The surface covered by this antibody Fv lay mainly along the N-terminal helix of a thioesterase domain protein from Ferrimonas, extending to a neighboring loop and the C-terminal tail. Every effect on binding described here, like every structure, was computed rather than measured.

Target: MHTQWIQQLTALWHSTIPIAAQMGIRATDFDGDTLTTEADFAANQNLHGTMFAGSIYSHATLTGWGRVWLALQAQGLAGDIVLAEGQIHYRKPVTEAPQCRCTAQAVDLSALREGRNARVSLTVTLGQAARFEGRFVVLPVVPSEP

Starting Fv: VH: QVQLQQSGPGLVKPSGTLSLTCAVSGASVTSPAFWSWVRQSPGRGLEWIGGIFLGDIIFYSPSLKSRVTMSVDQPKNQFSLHLTSVTAADTAVYYCARMNFRDDYWGQGTLVTVSS VL: DIQLTQSPSSLSVSVGDRVTITCRASQAVTRFLAWYQQKPGKAPKLLLYAARRLQSGVPSRFSGSGSGTDFTLTISSLQPEDFATYYCQHFLPPPFFGGGTKVEIK

In silico complex, binder last:
Amino acid sequence: MHTQWIQQLTALWHSTIPIAAQMGIRATDFDGDTLTTEADFAANQNLHGTMFAGSIYSHATLTGWGRVWLALQAQGLAGDIVLAEGQIHYRKPVTEAPQCRCTAQAVDLSALREGRNARVSLTVTLGQAARFEGRFVVLPVVPSEP
Amino acid sequence: QVQLQQSGPGLVKPSGTLSLTCAVSGASVTSPAFWSWVRQSPGRGLEWIGGIFLGDIIFYSPSLKSRVTMSVDQPKNQFSLHLTSVTAADTAVYYCARMNFRDDYWGQGTLVTVSS
Amino acid sequence: DIQLTQSPSSLSVSVGDRVTITCRASQAVTRFLAWYQQKPGKAPKLLLYAARRLQSGVPSRFSGSGSGTDFTLTISSLQPEDFATYYCQHFLPPPFFGGGTKVEIK
Repeated sequence: MHTQWIQQLTALWHSTIPIAAQMGIRATDFDGDTLTTEADFAANQNLHGTMFAGSIYSHATLTGWGRVWLALQAQGLAGDIVLAEGQIHYRKPVTEAPQCRCTAQAVDLSALREGRNARVSLTVTLGQAARFEGRFVVLPVVPSEP
Repeated sequence: QVQLQQSGPGLVKPSGTLSLTCAVSGASVTSPAFWSWVRQSPGRGLEWIGGIFLGDIIFYSPSLKSRVTMSVDQPKNQFSLHLTSVTAADTAVYYCARMNFRDDYWGQGTLVTVSS
Repeated sequence: DIQLTQSPSSLSVSVGDRVTITCRASQAVTRFLAWYQQKPGKAPKLLLYAARRLQSGVPSRFSGSGSGTDFTLTISSLQPEDFATYYCQHFLPPPFFGGGTKVEIK
């Protein structure tokens, strides 16, 4: 369990992405392969008392983003993470506090060492209620020339 | 509109405990930000001591971790610093601050002197 | 933890000079870097965030550059009110400060 990294990730989201703070998204566990996150249920409800579909998508997207960020930390790399494409399938209503999970055993970021964009495809699940497929691009950081 | 008001004693005896409180208006102390303590001693720059995020995620400076605790009093909308086993090296101006990626708010500063 | 090293530690300059201050991080921070200005007896004040973006009310003579590990704060034409100490801070939690650069007038 990587307690410091998940605390850093939560703080980074809330301090830099105001909507993530309103959603109450938090990283709750990371075992080296699987990132687990939660979001507030009440703040994200629709008119039917279930979770708003846009919030489900946003929660899943940030979970995928976070999994890429953790891979960057684990490999001692840096880059700007951008979602290039996202697809979600909604299967069941969400009627309680949501939990997203994103598992990846090897995230290939080697292109960054060559100054090129890295591409990462990830799957995020919200139990049996939703499945998100995301393609992320990590842009390399160019050293400053002072 | 966010305002931070510091309180606490300005004189602490060696080996005692430095205790400071920051009262917050215009925002909740559990709102998303680093609710931080920063100090500045003569001959030194700014030193981030620690911060509380969302009322329960706490980061401490590694150099002070063994002696520092921080807490939130949510009903009073306050957060506090306790630094134990103080020496003359802990004499500094102490600031509370709300820090975000895009903005900052600071308390007025409190000079704390560690002296017999 | 990410250490920030500022240079120079101090400099003596005249009004109208171009001032350049550097900040080097021990690990890449991408664009999570801020610059603060502090005048004697006052709390620090955020000047730039995201390495290059000016905080509201900050004059355009201030600019920032850099990404990754090497960052620069530039004052294009120093004004009398710019004599102060400048600190960089990374914003990858936990947020640490650099050692500071004191900008002095004769």

Numbering runs sequentially along each chain. Antibody residues are marked VH or VL, and unmarked residues are the target's. Initially, VH CDR-H2 laid hydrophobic side chains along the helix from Gln7 to Ser15, while VL CDR-L1 reached Ala78, Gly79, Asp80 and Val141.

Glutamate in place of VL Pro93 was predicted to be deleterious. This CDR-L3 proline had packed against Ala11 and made a backbone hydrogen bond to Gln8, and the variant could not be placed reliably on the target. The ring may have held the loop in shape for that bond.

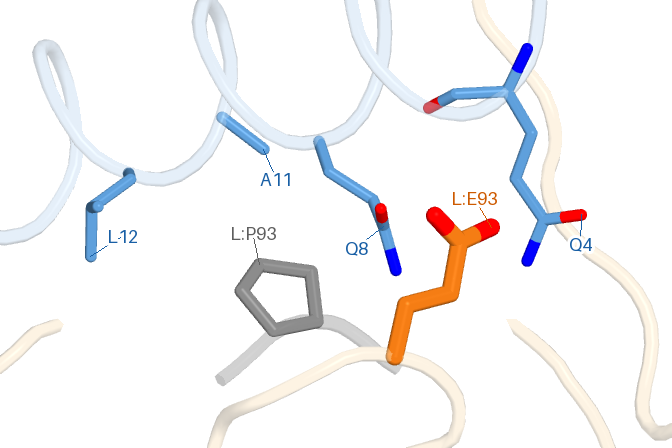
Glutamate in place of VL Pro93, laid onto the earlier pose near Gln8 and Ala11, with the old side chain gray, the new one orange and target residues blue. Each close-up shows one of several predicted models, with close polar atoms joined by dashes; a bond that most other predictions lack is treated as absent in the text.

Glycine in place of VH Ile57 was expected to hurt. The isoleucine, in CDR-H2, had rested on Gln7 and Thr10, and without it the binding mode became uncertain. Glycine presumably left those residues uncovered and loosened the loop.

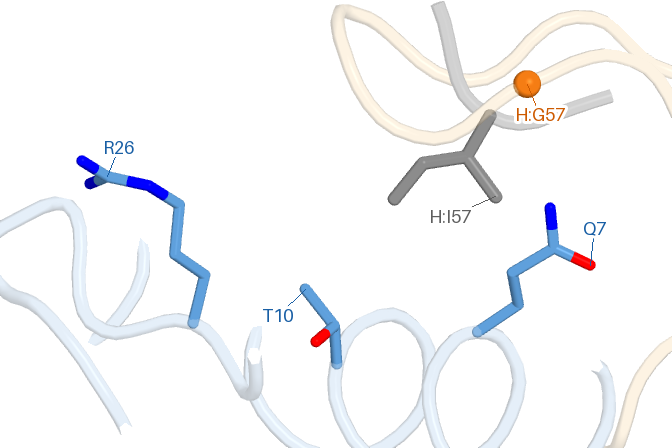
Glycine in place of VH Ile57, with Gln7, Thr10 and Arg26.

With tryptophan in place of VH Phe34, the modelled interaction got weaker. The CDR-H1 phenylalanine had only grazed Ala11, and the variant gave no dependable complex, so the contacts did not explain the loss.

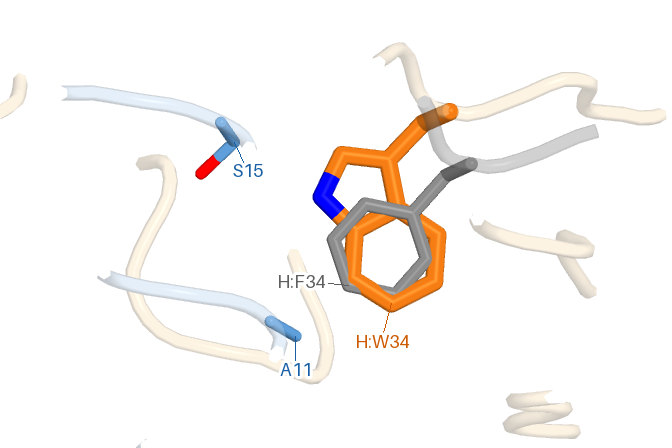
Tryptophan in place of VH Phe34, with Ala11 and Ser15.

A variant combining leucine in place of VH Phe53, glycine in place of VL Ala28 and glutamine in place of VL Phe91 was computed to be unfavorable. VH Phe53 had covered Ala11, His14 and Ser15, VL Phe91 had leaned on Ser15, and VL Ala28 had brushed Ala78. The new arrangement was uncertain. Removing two aromatic rings from the helix was a plausible cause, though no mutation was isolated.

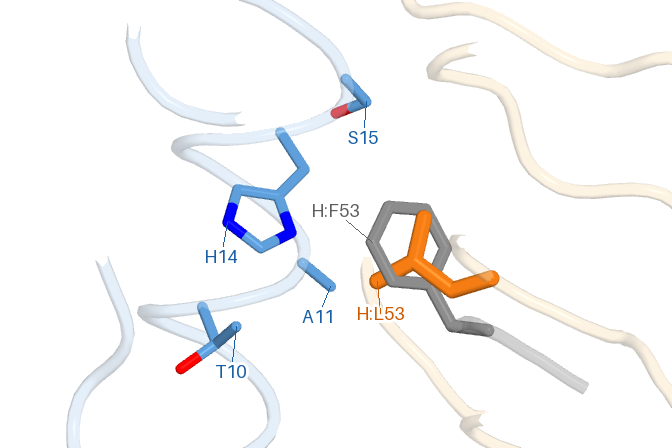
Leucine in place of VH Phe53, with Ala11, His14 and Ser15.

Glutamate in place of VH Phe59 was expected to hurt. The CDR-H2 ring had lain across Gln7, Gln8 and Ala11, and its replacement left no convincing complex. A carboxylate probably suited this uncharged patch poorly, offering less packing surface and being costly to bury.

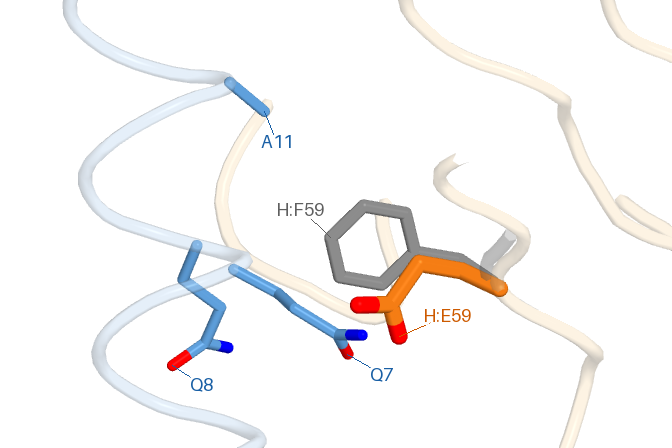
Glutamate in place of VH Phe59, laid onto the earlier pose beside Gln7, Gln8 and Ala11.

Isoleucine in place of VL Val29 was predicted to be beneficial, and this variant became the running best. The valine had made no consistent contact, whereas isoleucine just reached Ala78 and Val141. Meanwhile, VH Phe53 lost its packing on Ser15, VH Leu54 on His14 and VH Ile57 on Thr10. The new contacts seemed too slight to explain the gain, and the extra carbon may instead have adjusted how CDR-L1 sat.

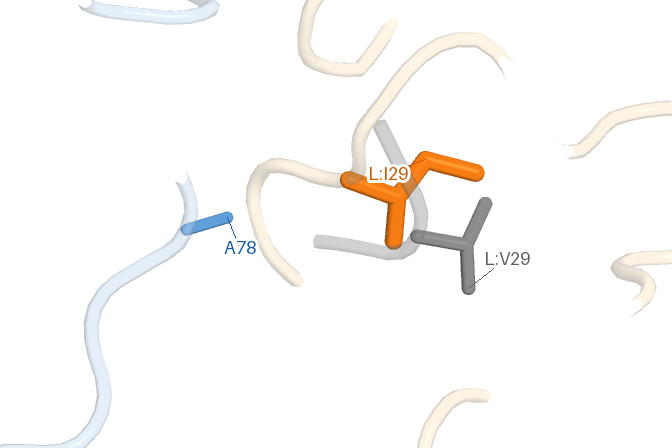
Isoleucine in place of VL Val29, with Ala78.

The modelled interaction got much weaker with glycine in place of VH Pro32, tryptophan in place of VH Phe34 and glycine in place of VL Ile29. VH Pro32 had packed on His14 and Ala21, VH Phe34 by now packed on Ala11, and VL Ile29 had made its light contacts. The variant could not be positioned with confidence. Two glycines may have slackened CDR-H1 and CDR-L1, but the tryptophan had also been unfavorable alone.

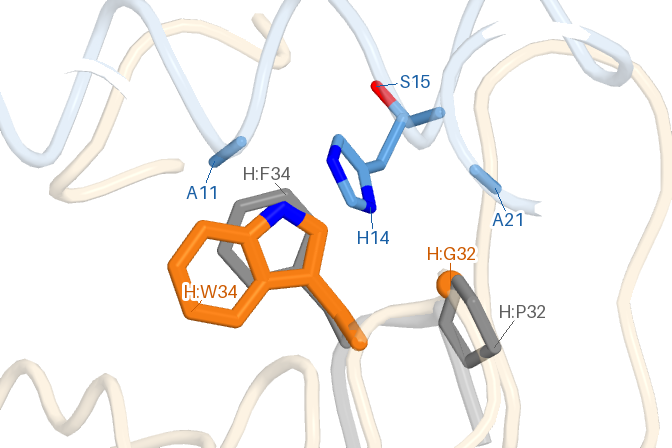
Glycine in place of VH Pro32 and tryptophan in place of VH Phe34, with Ala11, His14 and Ala21.

Serine in place of VH Leu54, glycine in place of VH Asn100 and serine in place of VL Arg52 were together expected to help greatly, and all three passed into the running best. VH Leu54 had skimmed Thr10, His14 and Arg26, VH Asn100 had grazed Ser15, and VL Arg52 had lacked any steady contact. None of the replacements engaged the target consistently. Instead, VH Phe101 gained packing on Ser15, and in the framework VL Ser67 packed on Val142 and VL Asp70 formed a backbone hydrogen bond with Ser144, while VL Pro93 left Ala11. Smaller side chains may have let the Fv settle better, though the credit could not be divided.

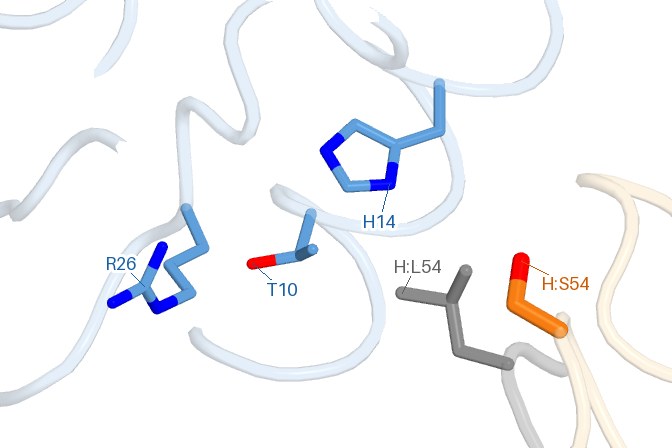
Serine in place of VH Leu54, with Thr10, His14 and Arg26.

A variant with isoleucine in place of VH Phe53, tryptophan in place of VH Phe59 and leucine in place of VL Ile29 was computed to be strongly unfavorable. VH Ile53 kept Ala11 but lost His14, VH Trp59 spread from Gln7 onto Gln4 and Gln8, and VL Leu29 touched Ala78 and Val141 as lightly as before. VL Arg31 regained a salt bridge with Asp80 seen in the starting design, but VH Phe34 came off Ala11 and the bond to Ser144 disappeared. The added contacts apparently did not offset the losses, though no single mutation could be blamed.

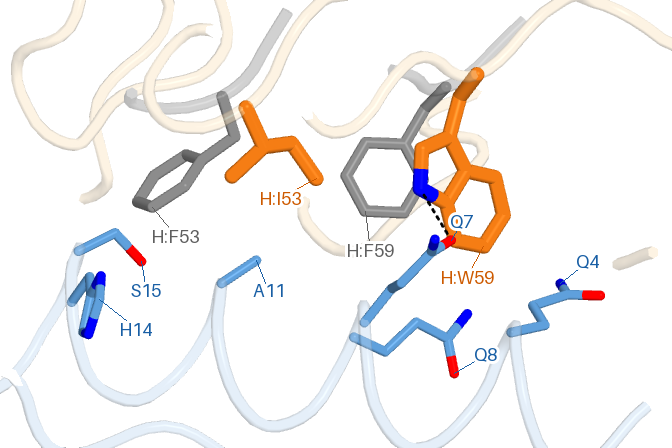
Tryptophan in place of VH Phe59 and isoleucine in place of VH Phe53, with Gln4, Gln7, Gln8, Ala11 and His14.

Glycine in place of VL Thr30 was predicted to be highly deleterious. The threonine had only lightly touched Ala78, Gly79, Asp80 and Val141, yet the variant had no reliable placement. Its branched side chain may have mattered as much for steadying CDR-L1 as for contact.

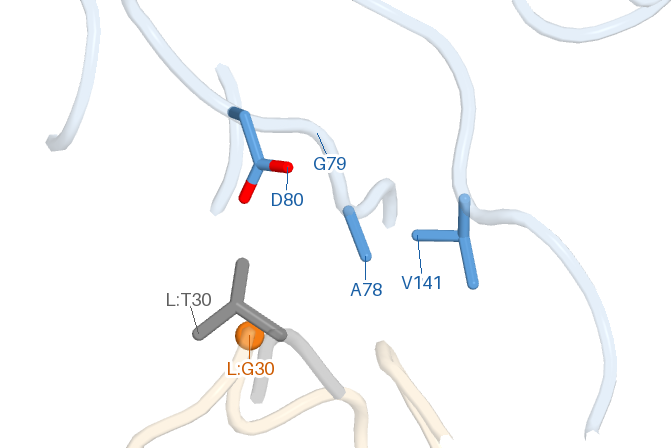
Glycine in place of VL Thr30, with Ala78, Gly79, Asp80 and Val141.

With leucine in place of VL Phe32, the modelled interaction got stronger, and the mutation joined the running best. Both side chains packed on Leu12, but VL Leu92 shifted its packing from Leu12 to Trp69, and VH Pro32 lost His14. The smaller side chain perhaps kept the hydrophobic contact while letting CDR-L3 fit differently.

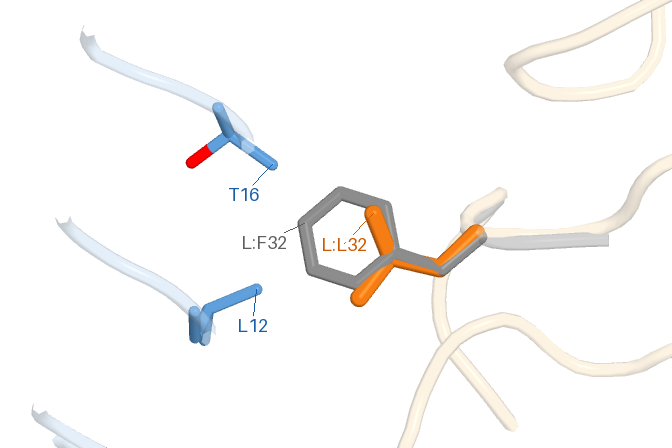
Leucine in place of VL Phe32, with Leu12 and Thr16.

Alanine in place of VL Pro93 was expected to hurt badly. The proline had still been making its backbone hydrogen bond to Gln8, and with alanine the complex became uncertain. Since a small neutral residue and a charged one had both fared poorly, the ring's restraint on the backbone seemed the likeliest requirement.

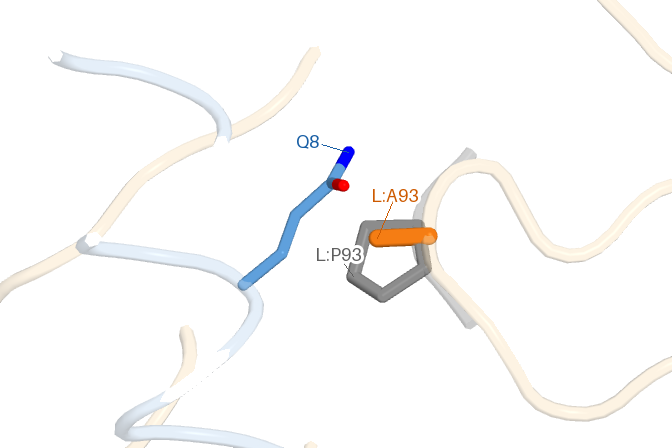
Alanine in place of VL Pro93, with Gln8.

Tyrosine in place of VH Phe101 was predicted to be neutral, and the running best kept phenylalanine. Either ring in this CDR-H3 position packed on Ser15 and Thr16, so the hydroxyl appeared to be tolerated without adding anything.

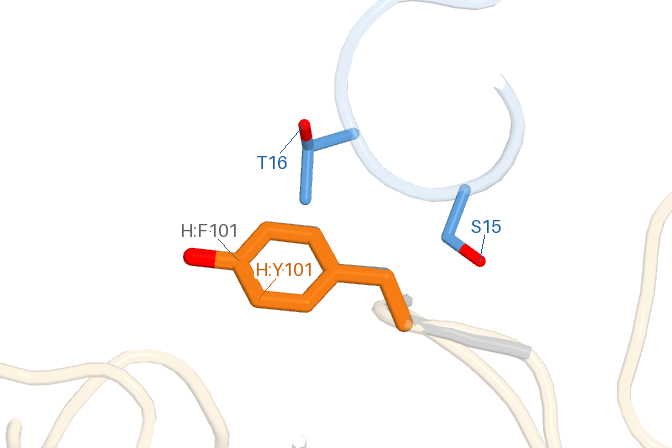
Tyrosine in place of VH Phe101, with Ser15 and Thr16.

Combining tryptophan in place of VH Phe34, serine in place of VH Asp103 and tryptophan in place of VL Phe91 was computed to be unfavorable. VH Trp34 merely brushed Ala11, where phenylalanine had packed, VL Trp91 kept Ser15, and neither residue at VH 103 made steady contact. Packing was gained by VH Phe53 on Ser15, VH Ile57 on Thr10 and VH Phe59 on Gln4, to no net advantage. The result agreed with the earlier VH Trp34 variants, although the other two mutations could have contributed.

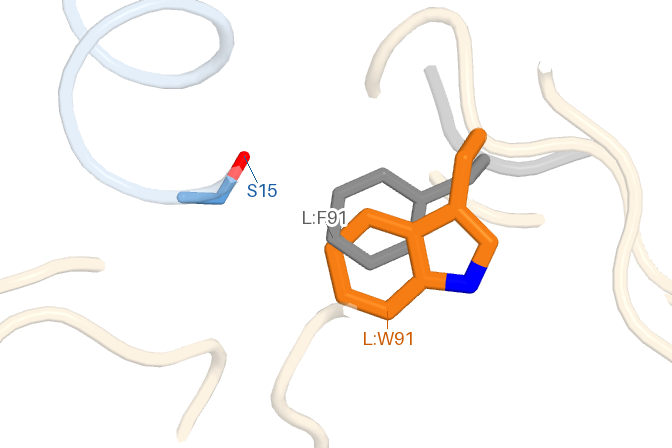
Tryptophan in place of VL Phe91, with Ser15.

The best design overall carried VH Ser54, VH Gly100, VL Ile29, VL Leu32 and VL Ser52. Its interface was modelled with confidence, and its predicted interaction was much stronger than at the start.

Best Fv: VH: QVQLQQSGPGLVKPSGTLSLTCAVSGASVTSPAFWSWVRQSPGRGLEWIGGIFSGDIIFYSPSLKSRVTMSVDQPKNQFSLHLTSVTAADTAVYYCARMGFRDDYWGQGTLVTVSS VL: DIQLTQSPSSLSVSVGDRVTITCRASQAITRLLAWYQQKPGKAPKLLLYAASRLQSGVPSRFSGSGSGTDFTLTISSLQPEDFATYYCQHFLPPPFFGGGTKVEIK

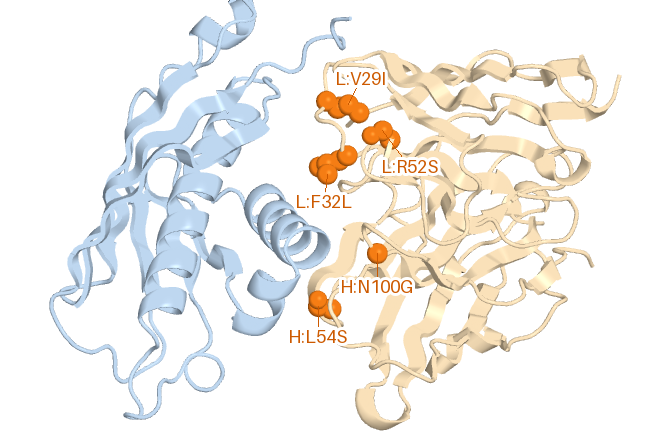
The whole final complex, with the target pale blue, the Fv pale orange and side chains differing from the start as orange spheres.

Taken together, the predictions favored hydrophobic cover along the target's helix: VH Ile57 on Gln7, and phenylalanines at VH 59 on Gln7 and Gln8, VH 34 on Ala11, VH 53 on Ala11 and His14, and VL 91 on Ser15. Either phenylalanine or tyrosine served at VH 101, over Ser15 and Thr16. Leucine suited VL 32 against Leu12, with VL Leu92 on Trp69. Hydrogen bonds ran from VH Arg102 to the Thr16 backbone, from VL Ser67 to the Val142 backbone, and from the VL Pro93 backbone to Gln8. The predictions also favored isoleucine at VL 29, threonine at VL 30 and, as a set, small residues at VH 54, VH 100 and VL 52. They argued against replacing VL Pro93, and against glutamate at VH 59, tryptophan at VH 34 and glycine at VH 57 or VL 30.